Side-chain changes in a nanobody modelled against a putative transcriptional regulator

The site posed a problem of mixed chemistry: nonpolar side chains on helices lay beside charged residues, which are costly to remove from water without a partner. The target was a putative transcriptional regulator from Phyllobacteriaceae, possibly a single domain of it, and the binder was a nanobody. All structures and binding outcomes were computed, and none was measured.

Target sequence: MVEDDFDFDDSPEWHGGNTRPLDASAKLVLARALLDLSQRDFAGLLGIPVATLRNWEQRRTEPDAVAKTLIDLIYDDPQGMRDRMARRTAA

Starting nanobody: QVQLVESGGGLVQAGGSLRLSCAASGRIASDSIMGWFRQAPGKERDIVAAILLKDDFTYYADSVKGRFTISRDNAKNTVYLQMNSLKPEDTAVYYCNAKTFDEDEGRYLPSWGQGTQVTVSS

In silico complex, binder last:
């Protein structure tokens, strides 16, 4: 893992993911956009209220550890996780 | 309406490197997502890499992690894809993509470039 922050601004900041203490929010937005889903549809897929998803994406609240694990799994393989989770919405 | 122009494609030997550029004309909202997709003949267009412009957080497909790097130049509205350790299976047309949030649709709407060919010979 290398610091990607040097490529985008002058501040030398590093942490485990890429750059930011708010990586869960960015992972949610990126995964949702890559899957071409609205916040409402993505919240439905996750089984959470849309307000909860909006709060996480806006960094108003922090997901708990279990939610962060799910977010990481979706971010690591968005299409694969969508396929598995579609069984919940199709049923 | 943003227009996207890719450049930097070409023919390269396996193990080589290429750097793709995507210049955007017009306004791109600061919360947009820019990225690269690729399409090999007879296959679907697949995500390669993406960057969230607001936070500079990046995403990479598993097949390119450790070999490709997405970056951007804030001053020039330009996004780059550095492709190292290229393999024949990387051969595809590479498309630049910008996704801009549309409040009326409640989702990101894409704009696409015309594509640039990358061919990796064995």
């Amino acid at each position: 893992m290398v610091e990607d922050d040097f490529d985008f601004d002058d501040s030398p900041e590093w942490h485990g993911g890429n750059t930011r203490p708010l990586d869960a929010s960015a992972k949610l937005v990126l995964a949702r956009a890559l899957l071409d889903l609205s916040q409402r549809d993505f919240a439905g897929l996750l089984g959470i209220p849309v307000a909860t998803l909006r709060n996480w994406e806006q960094r108003r609240t922090e997901p708990d550890a279990v939610a962060k694990t799910l977010i990481d799994l979706i971010y690591d393989d968005p299409q694969g996780m969508r396929d598995r989770m579609a069984r919940r919405t199709a049923a | 309406q943003v227009q996207l122009v890719e450049s930097g494609g070409g023919l390269v030997q396996a193990g080589g490197s290429l750097r793709l550029s995507c210049a955007a004309s017009g306004r791109i909202a600061s919360d947009s997502i820019m990225g690269w997709f690729r399409q090999a003949p007879g296959k679907e267009r697949d995500i390669v890499a993406a960057i969230l412009l607001k936070d500079d957080f990046t995403y990479y497909a598993d097949s390119v992690k450790g070999r490709f790097t997405i970056s951007r130049d804030n001053a020039k509205n330009t996004v780059y894809l550095q492709m190292n350790s290229l393999k024949p299976e990387d051969t595809a047309v590479y498309y630049c993509n910008a996704k801009t949030f549309d409040e009326d649709e409640g989702r990101y709407l894409p704009s696409w470039g015309q594509g640039t060919q990358v061919t990796v010979s064995s």

Residues were numbered sequentially along each chain, without an antibody numbering scheme. Each step changed the best design so far, called the parent sequence, and was compared with it.

Step 1 combined Ile33Tyr in CDR1 with Thr58Asn in CDR2, and the resulting complex was predicted to be looser than that of the parent sequence. Ile33 had rested against target Leu30, and Thr58 had formed a backbone hydrogen bond with target Tyr75. The variant could not be placed reliably. A bulky, partly polar tyrosine may have fitted poorly against the leucine, but the two effects were not separated.

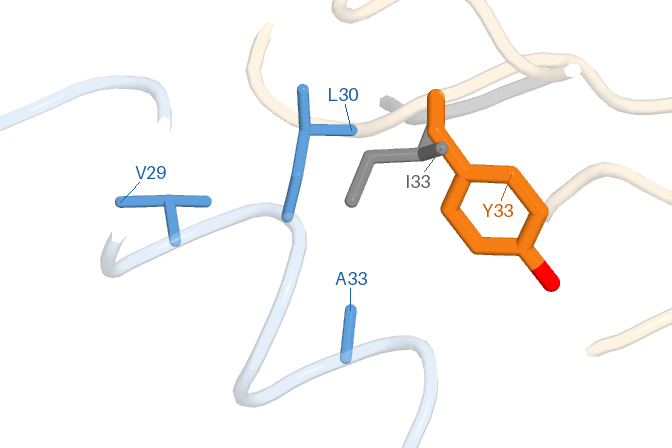
Ile33Tyr is overlaid on the parent pose near target Val29, Leu30 and Ala33, with the old side chain gray, the new one orange and target residues blue. These views use one predicted model apiece and draw its polar contacts as dashes; only those that persist from model to model count as bonds in the text.

With Leu52Met and Asp55Ser in CDR2 and Tyr108Ile in CDR3, the binder of step 2 was expected to bind less tightly. Leu52 had touched target Leu30, and Tyr108 had covered target Ala33. Asp55 had made a backbone hydrogen bond with target Arg20 and a salt bridge with target Arg59. Serine could not supply that charge, nor isoleucine the flat ring, but no dependable pose emerged to show which change mattered.

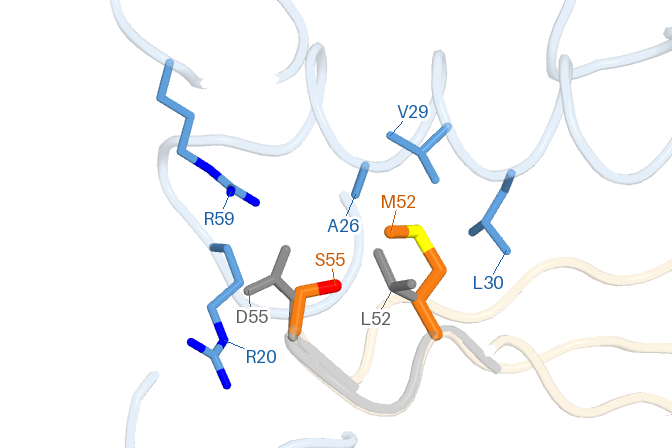
Leu52Met and Asp55Ser are overlaid on the parent pose near target Arg20, Val29, Leu30 and Arg59.

In step 3, Lys54Asp and Tyr59Val in CDR2 gave the target what was predicted to be a looser partner. Lys54 had made no lasting contact, whereas the Tyr59 ring had spanned target Leu34, Tyr75 and Pro78. The variant's placement was uncertain. Valine was probably too short for that surface, although the charge reversal may also have contributed.

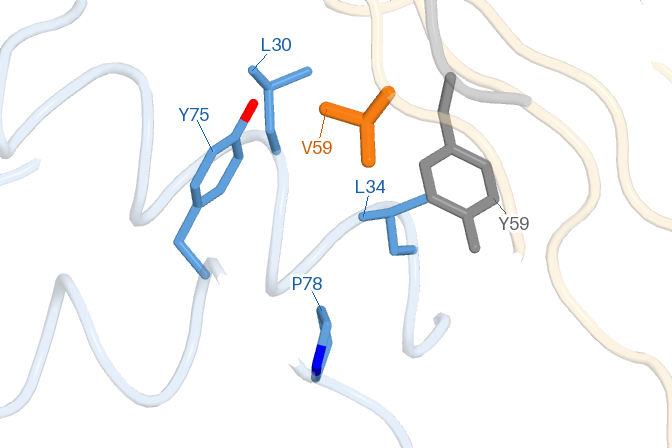
Tyr59Val is shown with target Leu30, Leu34, Tyr75 and Pro78.

Step 4, comprising Phe57Ile and Thr58Pro in CDR2 and Lys99Thr in CDR3, came out level with the parent sequence in the prediction. Phe57 had grazed target Ala26, Thr58 had bonded to target Tyr75, and Lys99 had leaned on target Ala33. Proline lacks a backbone hydrogen-bond donor and threonine lacks lysine's reach, yet no net penalty appeared. Without a trustworthy pose, the tie remained unexplained.

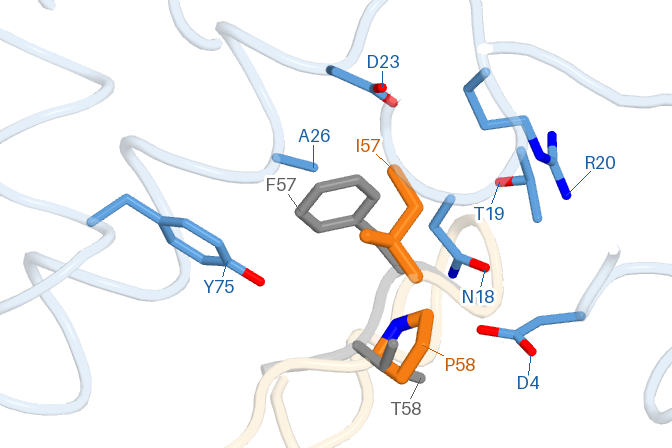
Phe57Ile and Thr58Pro are overlaid on the parent pose near target Arg20, Ala26 and Tyr75.

The complex bearing Asp56Gly in CDR2 and Glu105Asp in CDR3, in step 5, was predicted to be no different in strength. Neither original residue had engaged the target consistently, and their replacements only brushed target Trp14 and Ser38, respectively. The binder moved, bringing its Phe37 onto target Leu34, its Phe57 onto Pro21 and its Gly106 into a backbone hydrogen bond with Arg32. These additions brought no computed benefit, and the starting nanobody remained the parent.

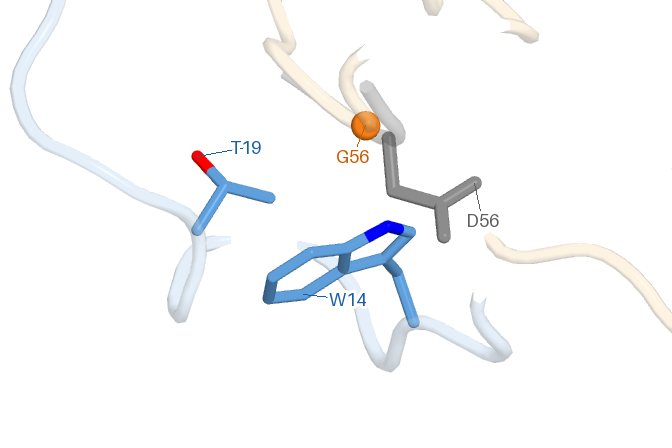
Asp56Gly is shown with target Trp14 and Thr19.

With Phe57Ile alone, in step 6, the binder was expected to bind more tightly. Where phenylalanine had skimmed target Ala26, isoleucine settled against target Leu22, and the adjusted pose also brought binder Arg107 against target Ser38. A compact, branched hydrocarbon apparently suited this loop leucine better than a rigid ring. The same change had been present in step 4, where its companions may have masked it. This variant became the parent sequence.

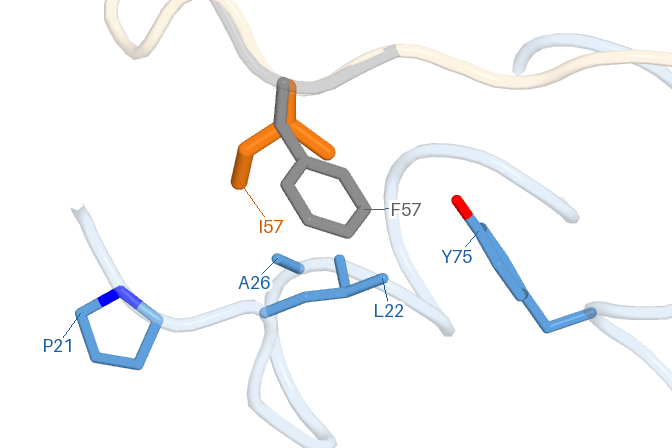
Phe57Ile is shown with target Pro21, Leu22, Ala26 and Tyr75.

Tyr59Phe, in step 7, left the binder an equally good partner by prediction. Despite some movement, phenylalanine covered target Leu30, Leu34, Tyr75 and Pro78, just as tyrosine did in the current parent. This suggested that the ring did the work and that the hydroxyl was dispensable. Tyrosine was retained.

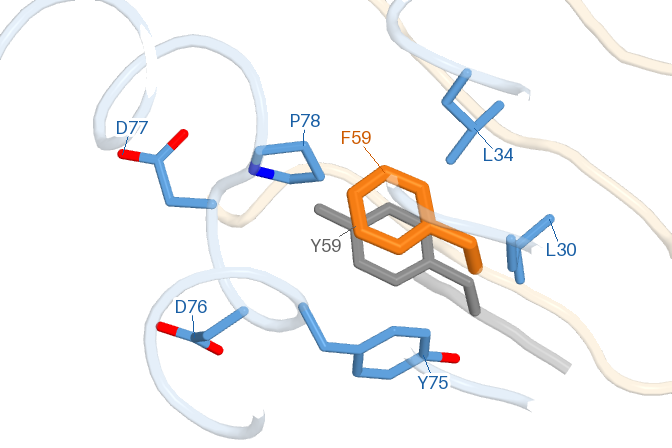
Tyr59Phe is shown with target Leu30, Leu34, Tyr75 and Pro78.

Step 8 introduced Arg27Asp and Ile33Leu in CDR1 with Ile57Glu, and was predicted to fall far behind the parent sequence. Arg27 had made only glancing contact with target Val2, while Ile33 and Ile57 had met target Leu30 and Leu22. No credible pose was obtained. A carboxylate facing a leucine was a plausible cause, since it would shed water without gaining a partner, but the other changes could not be excluded.

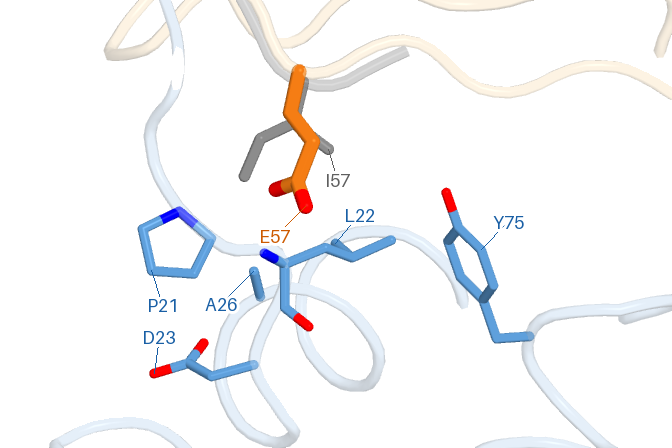
Ile57Glu is overlaid on the parent pose near target Pro21, Leu22, Asp23 and Ala26.

In step 9, the complex bearing Leu52Met and Asp55Val was predicted to be tighter. In a somewhat altered pose, the longer, flexible methionine kept leucine's contact with target Leu30 and also reached Val29. Asp55 had by then lain against target Arg20 without its original salt bridge, and valine made no persistent contact. Wider nonpolar coverage or removal of an unpaired charge could each have helped. Methionine had also appeared in step 2, so it did not ensure a gain. Both changes were carried forward.

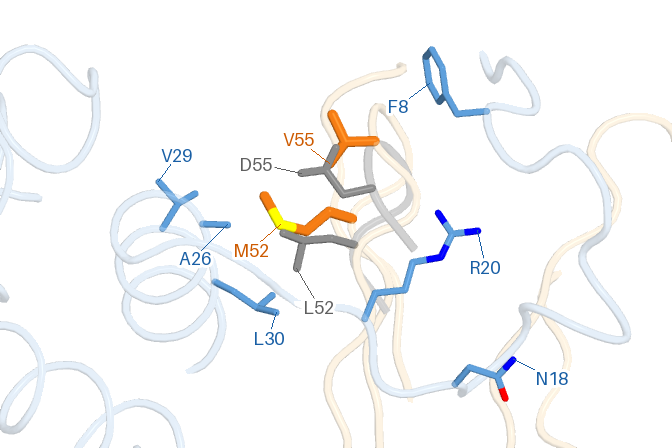
Asp55Val and Leu52Met are shown with target Arg20, Val29 and Leu30.

With Lys54Arg and the CDR3 change Pro110Arg, the binder of step 10 was expected to bind much less tightly. Lys54 had been free of regular contact, and Pro110 had sat against target Asp36. Although arginine might have paired with that aspartate, the variant found no well-defined pose. Its bulk at position 110 may have been disruptive, but the change at 54 was not examined separately.

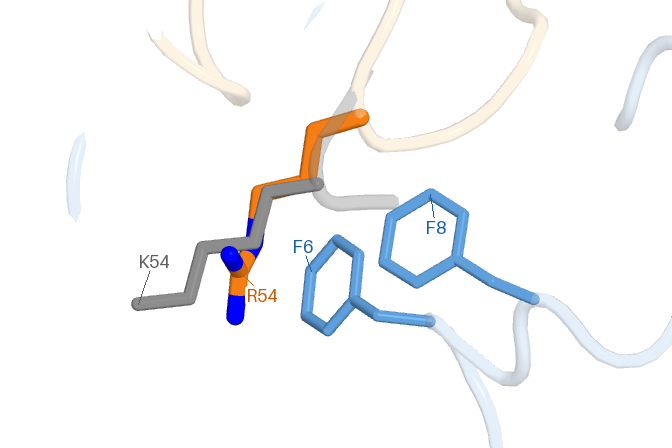
Lys54Arg is shown with target Phe6 and Phe8.

Thr58Leu, in step 11, offered the target a partner of unchanged predicted affinity. The backbone hydrogen bond with target Tyr75 survived both the substitution and a shift in position, as suited an interaction made through the main chain. Threonine stayed in the parent.

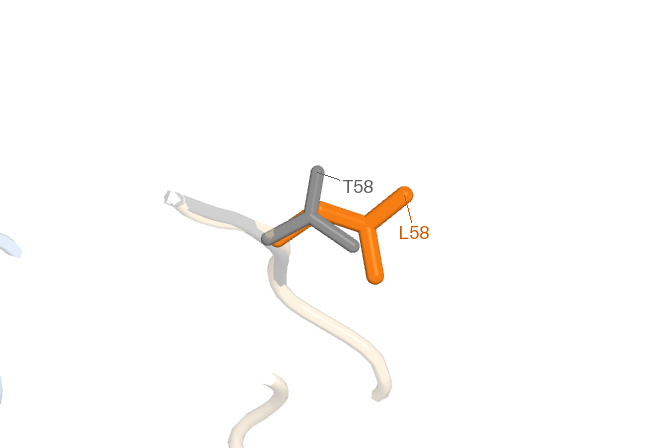
Thr58Leu is shown with no target residue near enough to be drawn.

Step 12 joined Ser30Asp in CDR1 with Met52Leu and Asp56Ser, and came out behind the parent sequence in the prediction. As the binder shifted, the restored leucine held target Leu30 but lost Val29. Binder Asp30 gained only a faint contact with target Phe6, and position 56 remained disengaged. The result was consistent with a benefit from methionine's reach, without isolating it.

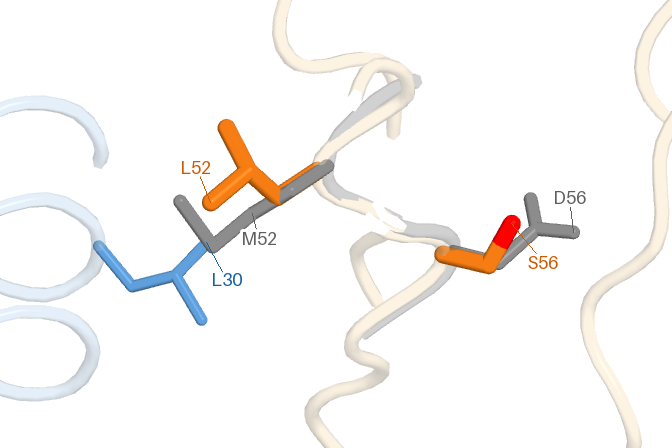
Met52Leu and Asp56Ser are shown with target Leu30.

The complex bearing the CDR1 change Ala29Ile, in step 13, was predicted to be about as tight as before. The pose moved, but neither residue touched the target consistently, so the extra hydrocarbon apparently had nothing to cover. The change was not kept.

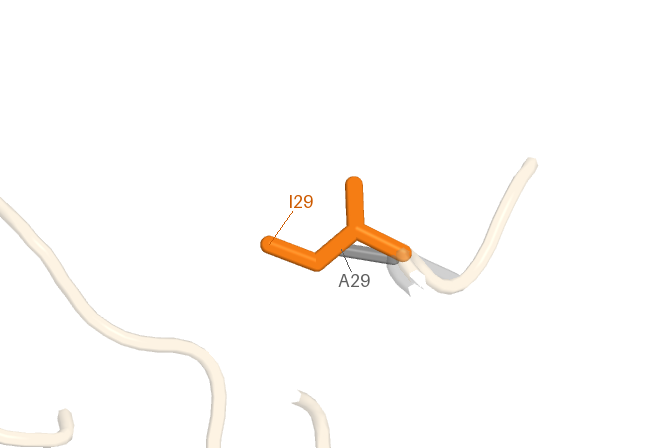
Ala29Ile is shown with no target residue within drawing range.

With Val55Ile and the CDR3 change Arg107Ala, in step 14, the binder was expected to bind less tightly. Isoleucine reached target Arg20, and binder Ala50 gained contact with target Leu34. However, Arg107 had hydrogen-bonded to the backbone of target Asp36 and lain along Leu37 and Ser38, and alanine did none of this. Losing the long hydrogen-bond donor probably outweighed the gains.

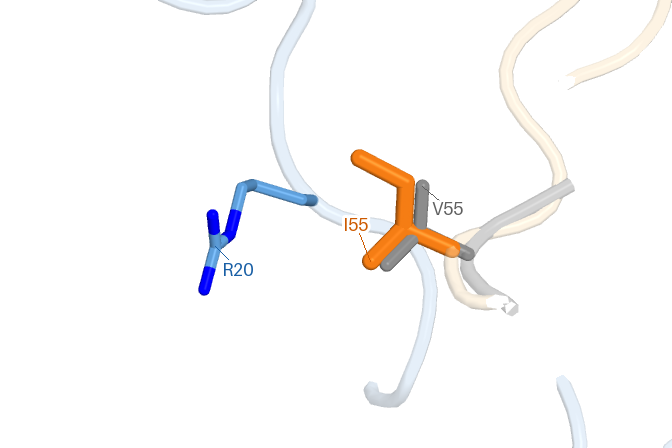
Val55Ile is shown with target Arg20.

In step 15, Leu53Ile in CDR2, Tyr59Thr and Lys99Ser produced a looser predicted partner, which adopted a different pose. Position 53 lost a marginal contact with target Phe8. Thr59 met target Leu22 instead of the Leu34, Tyr75 and Pro78 surface. Lys99 had lain across target Ala33 and Leu34 and formed a salt bridge with Asp36, whereas serine merely grazed Val29 and Ala33. Shortening either Tyr59 or Lys99 could have accounted for the decline.

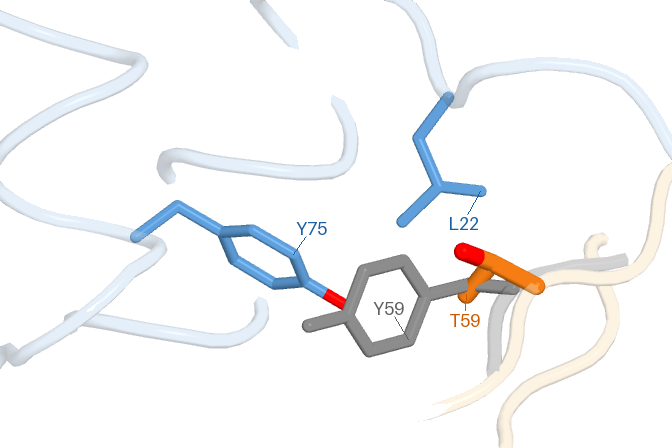
Tyr59Thr is shown with target Leu22 and Tyr75.

Step 16 paired Ile28Val in CDR1 with Tyr59Ile, and was predicted to trail the parent sequence by a wide margin. The variant could not be positioned with confidence. Ile28 had made no regular contact, so suspicion fell on the loss of the ring over target Leu34, Tyr75 and Pro78. As with valine and threonine, a branched side chain seemed a poor substitute, although each had been accompanied by other changes.

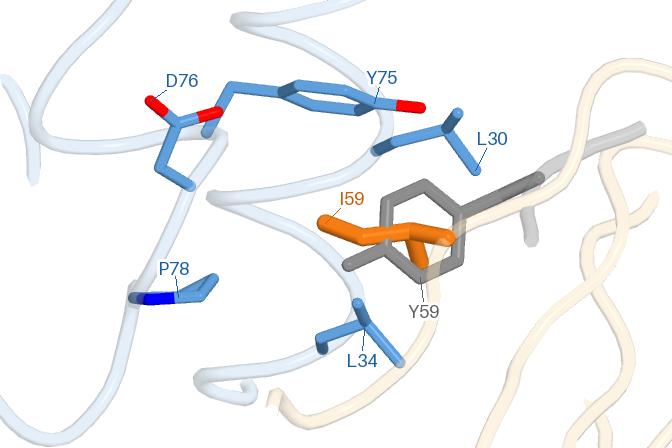
Tyr59Ile is shown with target Leu30, Leu34, Tyr75 and Pro78.

In step 17, the complex bearing Gly26Thr in CDR1, Tyr59Trp and Pro110Ser was predicted to be tighter. Tryptophan kept the contacts with target Leu34, Tyr75 and Pro78, extended to Leu30, and hydrogen-bonded to the Tyr75 backbone, while binder Thr58 lost its own bond there as the pose adjusted. Ser110 replaced proline's simple contact with target Asp36 by a hydrogen bond. Position 26 stayed out of contact. The broader ring and the small hydroxyl both plausibly contributed, and all three changes were kept.

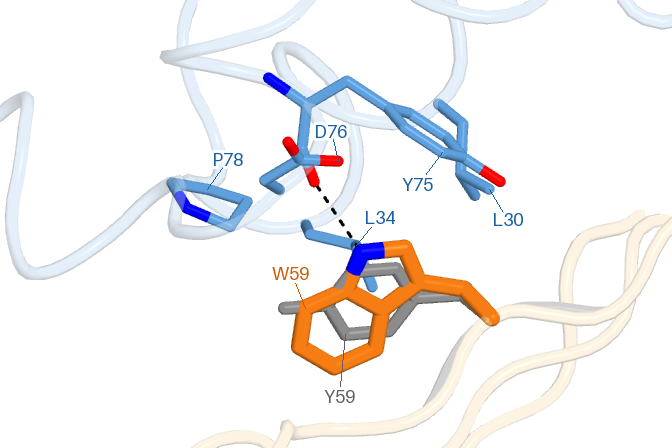
Tyr59Trp is shown with target Leu30, Leu34, Tyr75 and Pro78.

This variant was the best overall, carrying Gly26Thr, Leu52Met, Asp55Val, Phe57Ile, Tyr59Trp and Pro110Ser. It was predicted to bind far better than the starting nanobody, although its interface was modelled with only moderate confidence.

Final nanobody: QVQLVESGGGLVQAGGSLRLSCAASTRIASDSIMGWFRQAPGKERDIVAAIMLKVDITWYADSVKGRFTISRDNAKNTVYLQMNSLKPEDTAVYYCNAKTFDEDEGRYLSSWGQGTQVTVSS

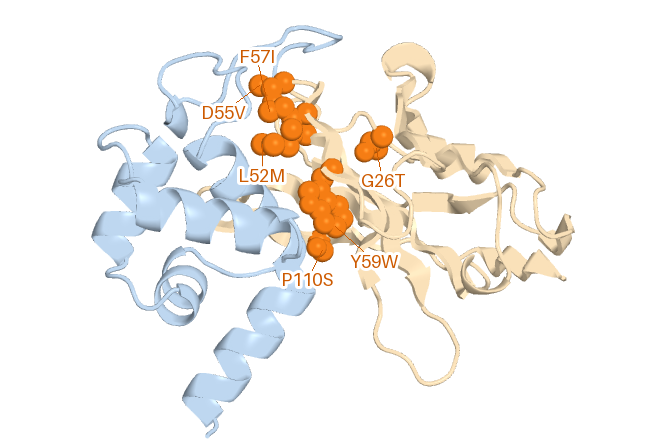
The final complex is shown with the target pale blue, the binder pale orange and side chains differing from the start as orange spheres.

The predictions favored nonpolar coverage of the target's helices. This came from an aromatic ring at binder position 59, tryptophan in the best design, over target Leu30, Leu34, Tyr75 and Pro78. Binder Ile33 and Met52 also covered target Leu30, and binder Tyr108 covered Val29 and Ala33, although Met52 no longer reached Val29 in the final model. Isoleucine at 57 against the target's loop residue Leu22 was the only improvement traced to a single change.

Around this core, the predictions favored polar partners for target Asp36, namely the long, positive Lys99 and the small hydroxyl of Ser110, with binder Arg107 beside target Ser38. The unchanged framework also took part: Ile47 met target Leu34, Arg45 and Ile47 made backbone hydrogen bonds with target Gln79, and Glu44 paired with target Arg82 while lying near the like charge of Asp83. Choices to avoid, all inferred from combined changes, were small or branched residues at 59, an acid at 57, replacement of Ile33, truncation of Arg107, and arginine at 110.